User: The target is acyl-CoA thioesterase.

Target sequence: MPTPVFIKRTVLFGDCDPEGIVYTPRFSYFVLEAVQEALGVWLGGPGLRTLLGFRILPPARAFSLEFLHPVTWDDELTLRVGVSNVGTHSFSFSVEGRLSPDVVAFTASLTQVCVSPDTREVMEVPAQLRALLA

Starting minibinder: SELDDPHNQVLYPLPQFAALRERVKEAFRQRYGRVSGRFRRRVRRVIRRMDRQVAEGRRRHREEGEEFVAVPRGRDREYLAALYDLRQVPQ

Modelled complex:
């Protein structure tokens, strides 16, 4: 498994509802953007472009969020992104969003499946991609 | 600009960012004569910026104990794109 990637993301006023709490769907953007950046770091290139170079399409199979502490504007989230599993046809990421070393604000999980761009059928994780993620 | 956005940053351990810089420099050295002048100028600008960030990271580590180089997401993408584009060129 590659070394986790850390992303610092300042919560902006526009991320929040009128009560000042992060609007729940915004967490999905925080997570998905962080995963895309981490893929770029691990693969040595722009995340999506580099994945497509392995001749796969990576649709999401599963995505979950668990909220553990409220987040408001001007908070600084540190997101830790890691590879949690590499299956035969899929790969999964874990994301942990912290407000401080002691406060976890949310956790997330994302599983993507390898699909052939030519046949649109599920395919095995390419060996070269597996070597970079496992 | 998005390239220098302080609100969305990759936090590299200093050795990891220094290693990325070295990967870009080595890829460039191996392909220098096989890429256009415009492309060489782009990569040189990337390398100069990365050199400055490594130097600043080492100074902050020495003076403040900082373990990370904070790289704006736009800059990180620029560096990774340079490395990727170089690797598309045969050695």
């Amino acid at each position: 498994m590659p070394t986790p990637v850390f992303i610092k993301r300042t919560v902006l006023f526009g991320d929040c509802d009128p009560e000042g709490i992060v609007y729940t769907p915004r967490f999905s953007y925080f997570v998905l953007e962080a995963v895309q950046e981490a893929l770029g770091v691990w693969l040595g290139g722009p995340g999506l472009r580099t994945l497509l170079g392995f001749r796969i399409l990576p649709p999401a199979r599963a995505f979950s969020l668990e909220f553990l502490h409220p987040v408001t504007w001007d908070d600084e989230l540190t997101l830790r992104v890691g590879v949690s599993n590499v299956g035969t046809h899929s790969f999964s990421f874990s994301v942990e969003g912290r407000l401080s070393p002691d406060v976890v604000a949310f956790t997330a999980s994302l599983t993507q499946v390898c699909v052939s761009p030519d046949t649109r059928e599920v395919m095995e994780v390419p060996a070269q991609l597996r070597a970079l993620l496992a | 600009s998005e390239l220098d956005d302080p609100h969305n940053q990759v936090l590299y351990p200093l050795p990891q960012f220094a290693a990325l810089r070295e990967r870009v420099k080595e890829a460039f050295r191996q392909r220098y004569g096989r890429v256009s002048g415009r492309f060489r100028r782009r990569v040189r600008r990337v390398i100069r910026r990365m050199d400055r960030q490594v130097a600043e990271g080492r100074r902050r580590h020495r003076e403040e104990g900082e373990e990370f180089v904070a790289v704006p997401r736009g800059r990180d993408r620029e560096y990774l794109a340079a490395l990727y584009d170089l690797r598309q060129v045969p050695q």

Reply: Every structure and binding effect discussed here is computed, not measured.

User: The first step is Q53L in the binder. What does it do?

Reply: Q53 lies in helix 2 and has no lasting contact with the target. With leucine there, predicted affinity decreases sharply. L53 does not engage the target either, but the salt bridge from binder D85 to target R49 disappears. The effect may be indirect, since no contact at position 53 explains it.

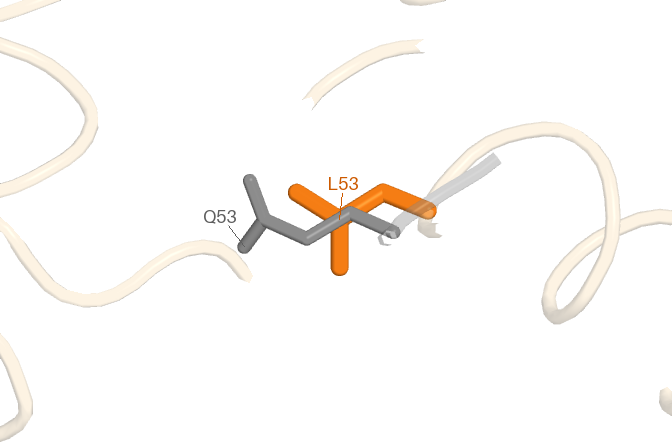
Q53L, with the old side chain gray and the new one orange; target residues, blue in close-ups, are too distant to appear here. Only one of the repeated predictions is pictured each time, with dashes for its possible hydrogen bonds; a bond that most other predictions lack is treated as absent in the text.

User: What about H7Y/A81S on the starting design?

Reply: Binder loop residue H7 hydrogen-bonds to target T10, both backbone to backbone and through a further bond, and rests against T10 and L12. A81, in helix 3, grazes target P46. The pair scores far below the starting design. The variant cannot be placed reliably on the target, so neither substitution can be singled out.

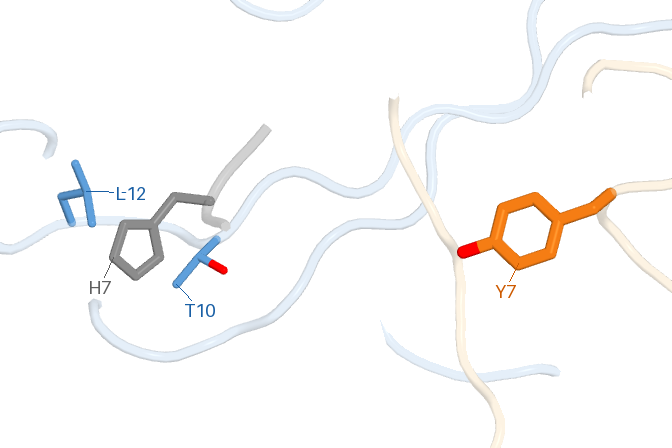
H7Y overlaid on the earlier design's pose, beside target T10 and L12.

User: How does Y32R/D76N fare?

Reply: Y32 is a loop residue with no stable target contact, while D76 in helix 3 presses against the similarly charged target E37. The modelled interaction gets stronger, and this variant becomes the incumbent, the design that subsequent substitutions build on. R32 finds no steady partner, and N76 only brushes target E37 and V41. Binder V10 stops packing against target E37, as does binder L80 against target V41. Relief of charge repulsion is a plausible cause, though the two substitutions are not separated.

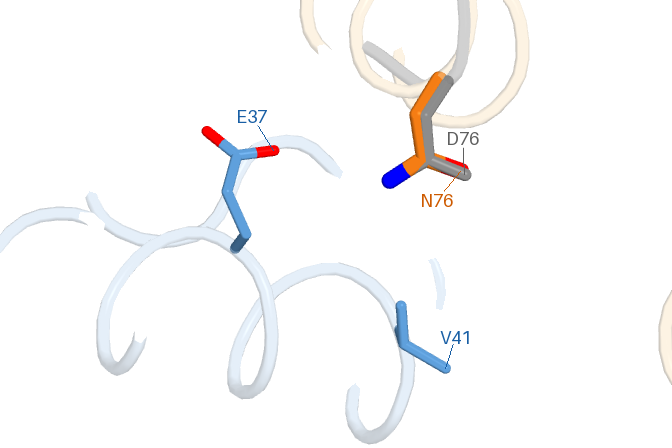
D76N with target E37 and V41.

User: With those carried forward, what does Y12F/L80T do?

Reply: Y12 in strand 1 leans on target V41, and L80 in helix 3 covers target G40, G44 and G45. The result is a much poorer predicted binder, with no dependable bound arrangement. Glycines leave backbone exposed for a large side chain to cover, and threonine may be too short for that, but Y12F could also contribute.

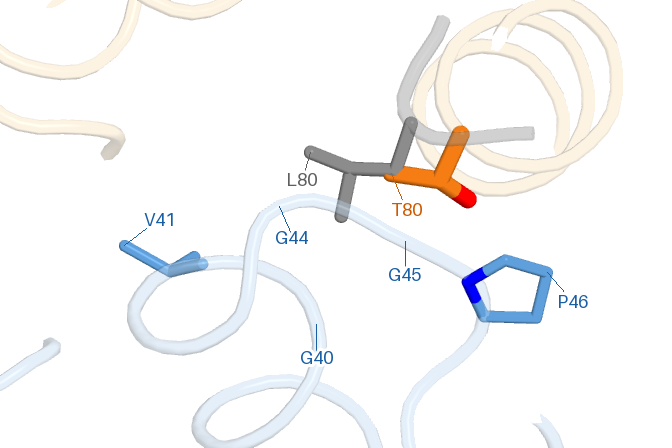
L80T with target G40, V41, G44, G45 and P46.

User: And Y12F/R77I?

Reply: Besides Y12 on target V41, this step changes R77 in helix 3, which lies against target E37 and forms a salt bridge with it. Predicted affinity decreases steeply. F12 still meets V41, but I77 hardly reaches E37. Binder R73 moves its salt bridge from target E33 to E37, and binder N76 gains a hydrogen bond to E37. These apparently cannot replace the charge at 77, although the missing tyrosine hydroxyl may matter too.

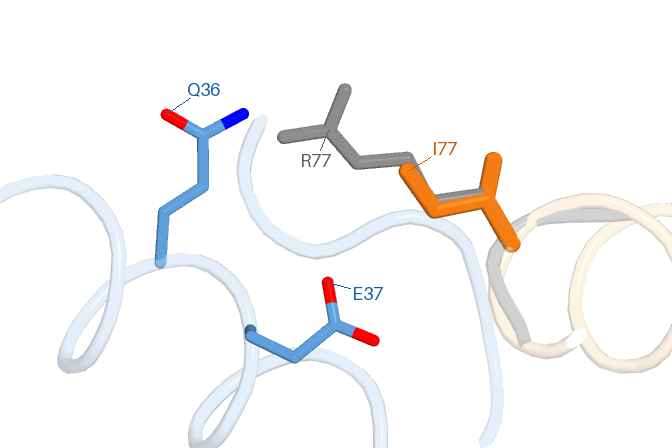
R77I with target Q36 and E37.

User: What happens with P6Q/A81I?

Reply: Binder loop residue P6 skims target T10, and A81 in the incumbent sits against target P46. Together the substitutions are predicted to diminish binding greatly. Q6 has no persistent contact, while I81 stays on P46. Binder Q9 gains packing against target K8, but binder H7 loses its additional hydrogen bond to T10. Removing proline may loosen the loop, or isoleucine may be too bulky.

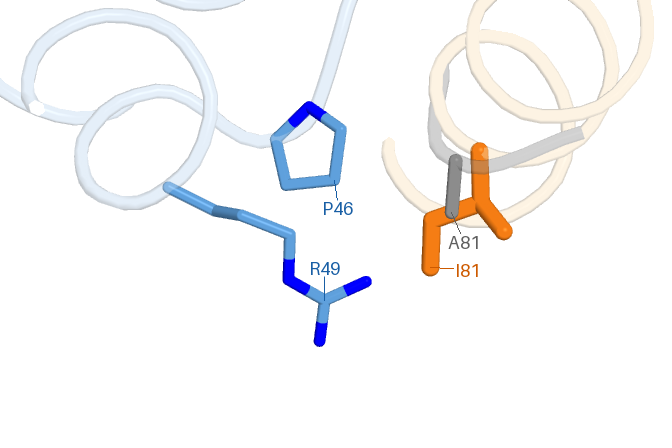
A81I with target P46 and R49.

User: What comes of L11E/D85S?

Reply: L11 in strand 1 pairs its backbone with target F6 and nestles against F6 and K8. D85 in helix 3 makes only glancing contact with target R49. This variant scores far below the incumbent, and its position on the target is uncertain. A charged glutamate probably suits the aromatic F6 less well than leucine does, though the loss of aspartate near R49 may share the blame.

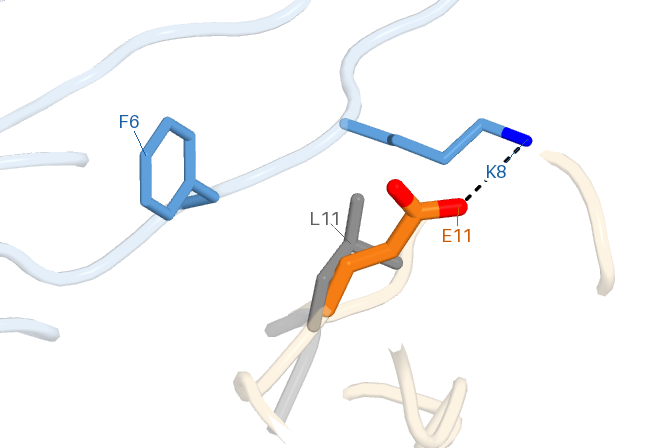
L11E with target F6 and K8.

User: How about R77K/D85S?

Reply: R77 supplies both packing and a salt bridge at target E37, and D85 sits at the edge of target R49. The modelled interaction gets much weaker. K77 keeps the salt bridge but not the packing, S85 has no regular partner, and binder R87 gains a hydrogen bond to the backbone of target G44. Arginine's broad, flat guanidinium group may offer more than charge, or D85 may provide useful attraction at a distance.

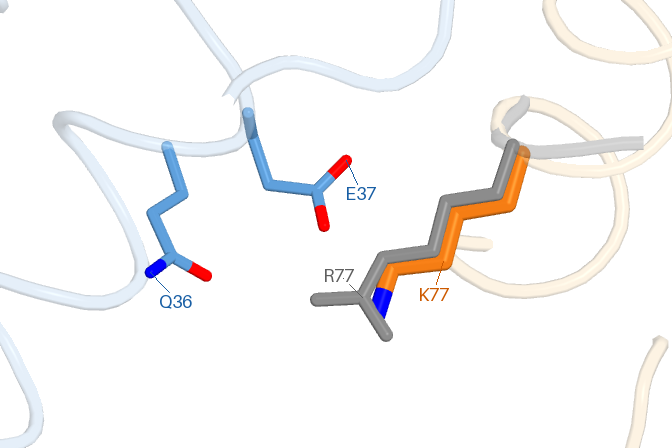
R77K with target Q36 and E37.

User: What is predicted for L80T/Y84E?

Reply: Both are in helix 3, with L80 over target G40, G44 and G45, and Y84 over target G45, P46 and T50. There is a large decrease in predicted affinity, and no trustworthy pose emerges. Exchanging two large side chains for a short polar one and a charged one likely removes much of the cover over this glycine- and proline-containing patch.

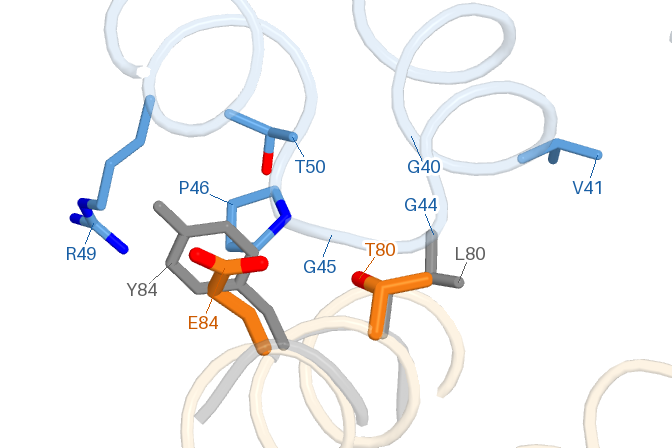
L80T/Y84E with target G40, V41, G44, G45, P46, R49 and T50.

User: What does A81S do alone?

Reply: A81 rests its methyl group on target P46. Predicted affinity is essentially unchanged, and the incumbent stays. S81 touches P46 only lightly, which suggests that close packing here adds little and that another small residue will do.

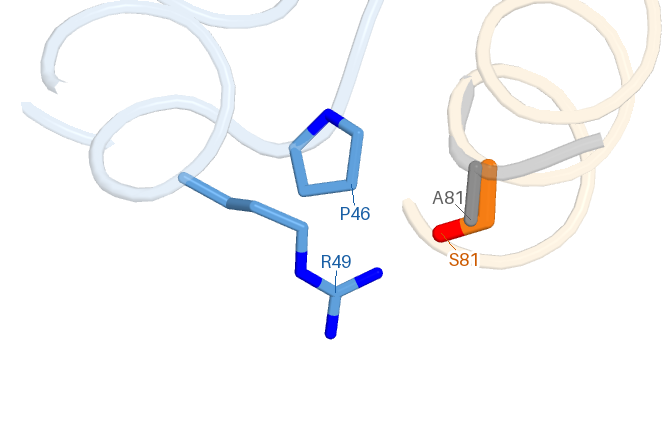
A81S with target P46 and R49.

User: And V35L?

Reply: V35 is in a binder loop, without sustained target contact. The variant scores about level with the incumbent and is not adopted. L35 also stays out of the interface, which probably explains the tolerance. A hydrogen bond appears between binder R87 and the backbone of target G44, with no evident benefit.

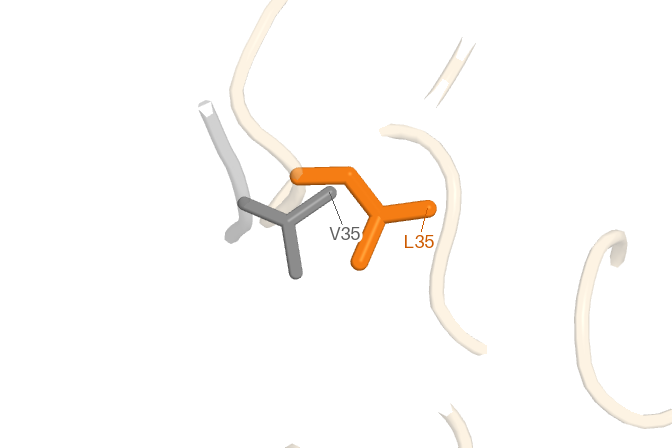
V35L, with no target residue near enough to draw.

User: What about P15E/A81S?

Reply: P15 in helix 1 has no settled contact with the target, while A81 sits on target P46. The modelled interaction is about as strong as before, so neither substitution is kept. E15 finds no partner, and S81 again just grazes P46. Given the result for A81S alone, P15E also appears neutral.

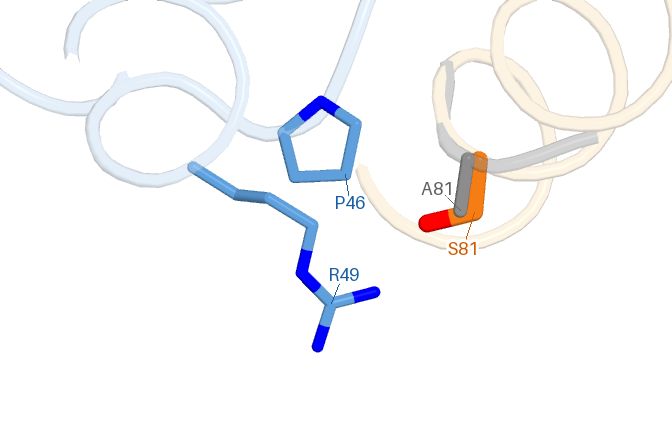
A81S from the P15E/A81S pair, with target P46 and R49.

User: How does H7W turn out?

Reply: H7 lies against target T10 and L12, with both its backbone pairing and its additional hydrogen bond to T10. Tryptophan makes a poorer predicted binder. W7 preserves the packing and the backbone pairing but drops the additional bond. That loss need not be the cause, as the large double ring may simply fit this spot less comfortably.

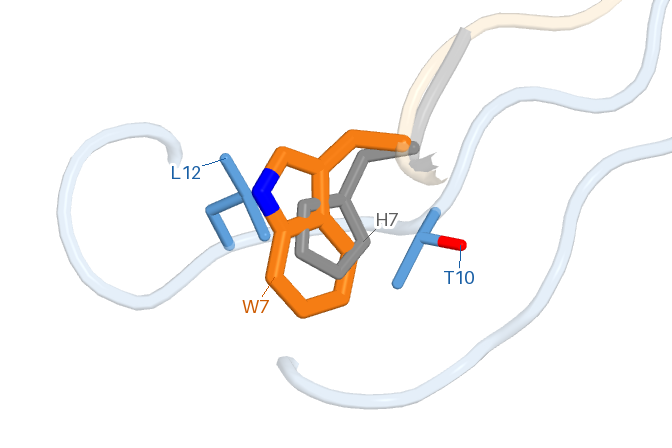
H7W with target T10 and L12.

User: What does L80D/Y84M bring?

Reply: L80 spans target G40, G44 and G45, next to Y84 on target G45, P46 and T50. This step is predicted to diminish binding severely, and the binder shifts. D80 now meets G45 and P46, while M84 retains only P46. Binder V10 settles against target E37, and binder P13 and F68 against target T3. Meanwhile binder H7 loses its packing on target T10 and L12, along with a hydrogen bond to T10. A carboxylate on this uncharged patch, the missing aromatic ring, or both may dislodge the helix.

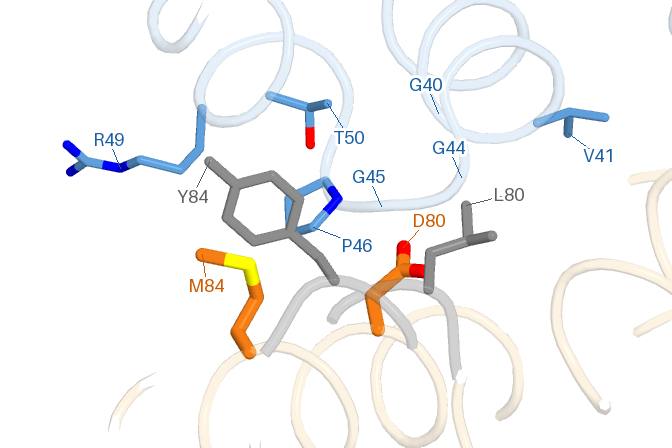
L80D/Y84M with target G40, V41, G44, G45, P46, R49 and T50.

User: What does H7Y do by itself?

Reply: The incumbent's H7 is hydrogen-bonded to target T10 and in contact with target L12. With tyrosine, predicted affinity holds about steady, and histidine is retained. Y7 keeps the backbone pairing and the packing without the additional bond, and binder Q9 gains packing against target K8. That bond therefore looks dispensable, making size the likelier problem for tryptophan. H7Y and A81S are each tolerated in this incumbent, so the contacts leave their joint failure in the starting design unexplained.

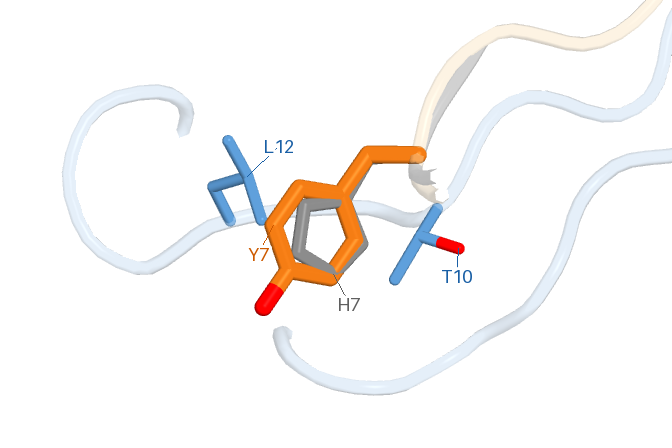
H7Y with target T10 and L12.

User: And Q16L?

Reply: Q16 in helix 1 makes faint contact with target V41. The variant scores below the incumbent. L16 has no consistent target contact, so it may leave a hydrophobic side chain exposed where a polar one is better suited. So small a contact change does not settle the reason.

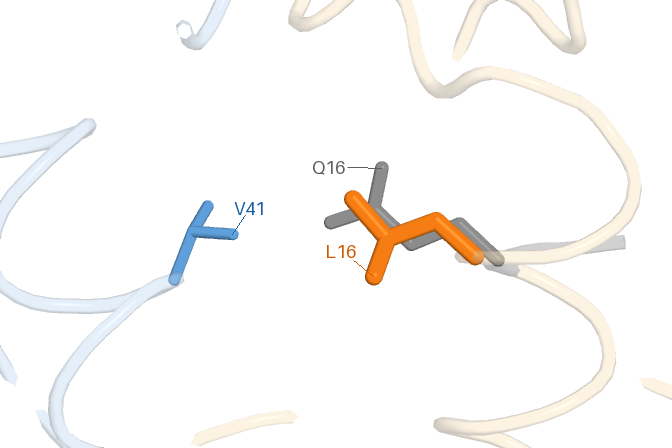
Q16L with target V41.

User: What is the effect of N8V?

Reply: N8 in strand 1 lightly touches target I7, K8, R9 and E33. Predicted affinity increases, and this variant becomes the incumbent. V8 has the same light contacts. Binder H7 and Q9 lose their additional hydrogen bonds to target T10 and K8 while keeping their backbone pairing, and binder R73 loses its salt bridge to target E33. The contacts do not account for the gain. One possibility is that valine, which favors an extended backbone, steadies the strand that pairs with the target.

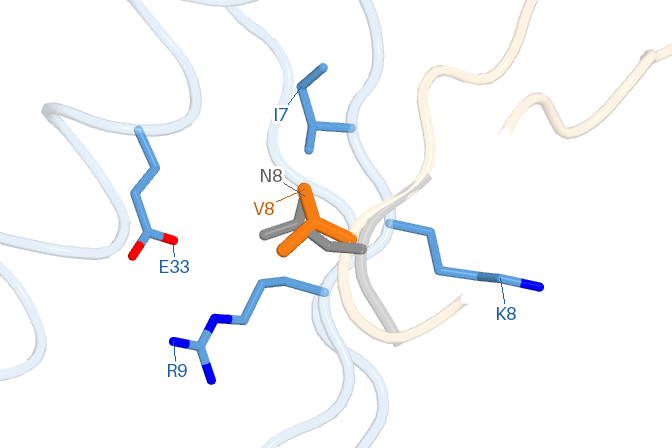
N8V with target I7, K8, R9 and E33.

User: Which design comes out best overall?

Reply: The one carrying N8V/Y32R/D76N is a far better predicted binder than the starting design, and its interface is modelled with confidence.

Final sequence: SELDDPHVQVLYPLPQFAALRERVKEAFRQRRGRVSGRFRRRVRRVIRRMDRQVAEGRRRHREEGEEFVAVPRGRNREYLAALYDLRQVPQ

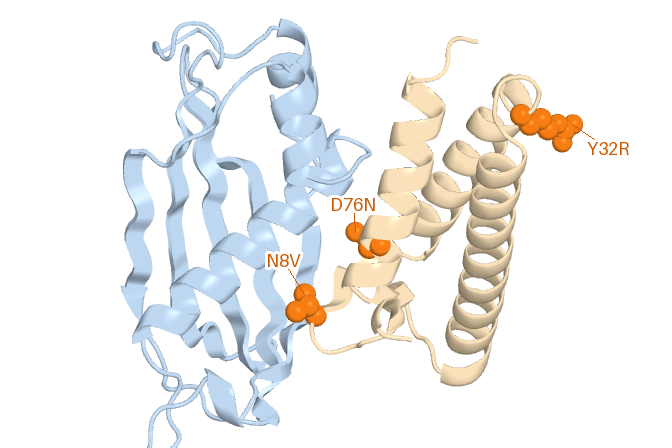
The final complex, with the target pale blue, the binder pale orange and the side chains of N8V/Y32R/D76N as orange spheres.

User: What does this target want from a binder?

Reply: The predictions favor a binder strand running alongside the target's, with backbone hydrogen bonds from binder H7, Q9 and L11 to target T10, K8 and F6, respectively. Hydrophobic side chains accompany that pairing: V10 on target I7, L11 on target F6 and K8, and Y12 on target V41. Valine is preferred to asparagine at binder position 8, and position 7 can take histidine or, in the Y32R/D76N background, tyrosine.

On helix 3, they favor large, uncharged side chains over the target's G40 and its G44 to P46 loop, supplied by L80, L83 and Y84, with a small alanine or serine at 81. Near target E37, the favored arrangement is arginine at binder positions 73 and 77 and a neutral residue at 76, while binder D85 pairs with target R49.

The predictions argue against H7W, Q16L and Q53L, the last despite its lack of target contact. They also disfavor variants with short polar or acidic residues at binder position 80, glutamate at 11, isoleucine at 81, or replacements for P6, Y12, R77, Y84 or D85, although that evidence comes from paired substitutions and does not fix the cost of any one.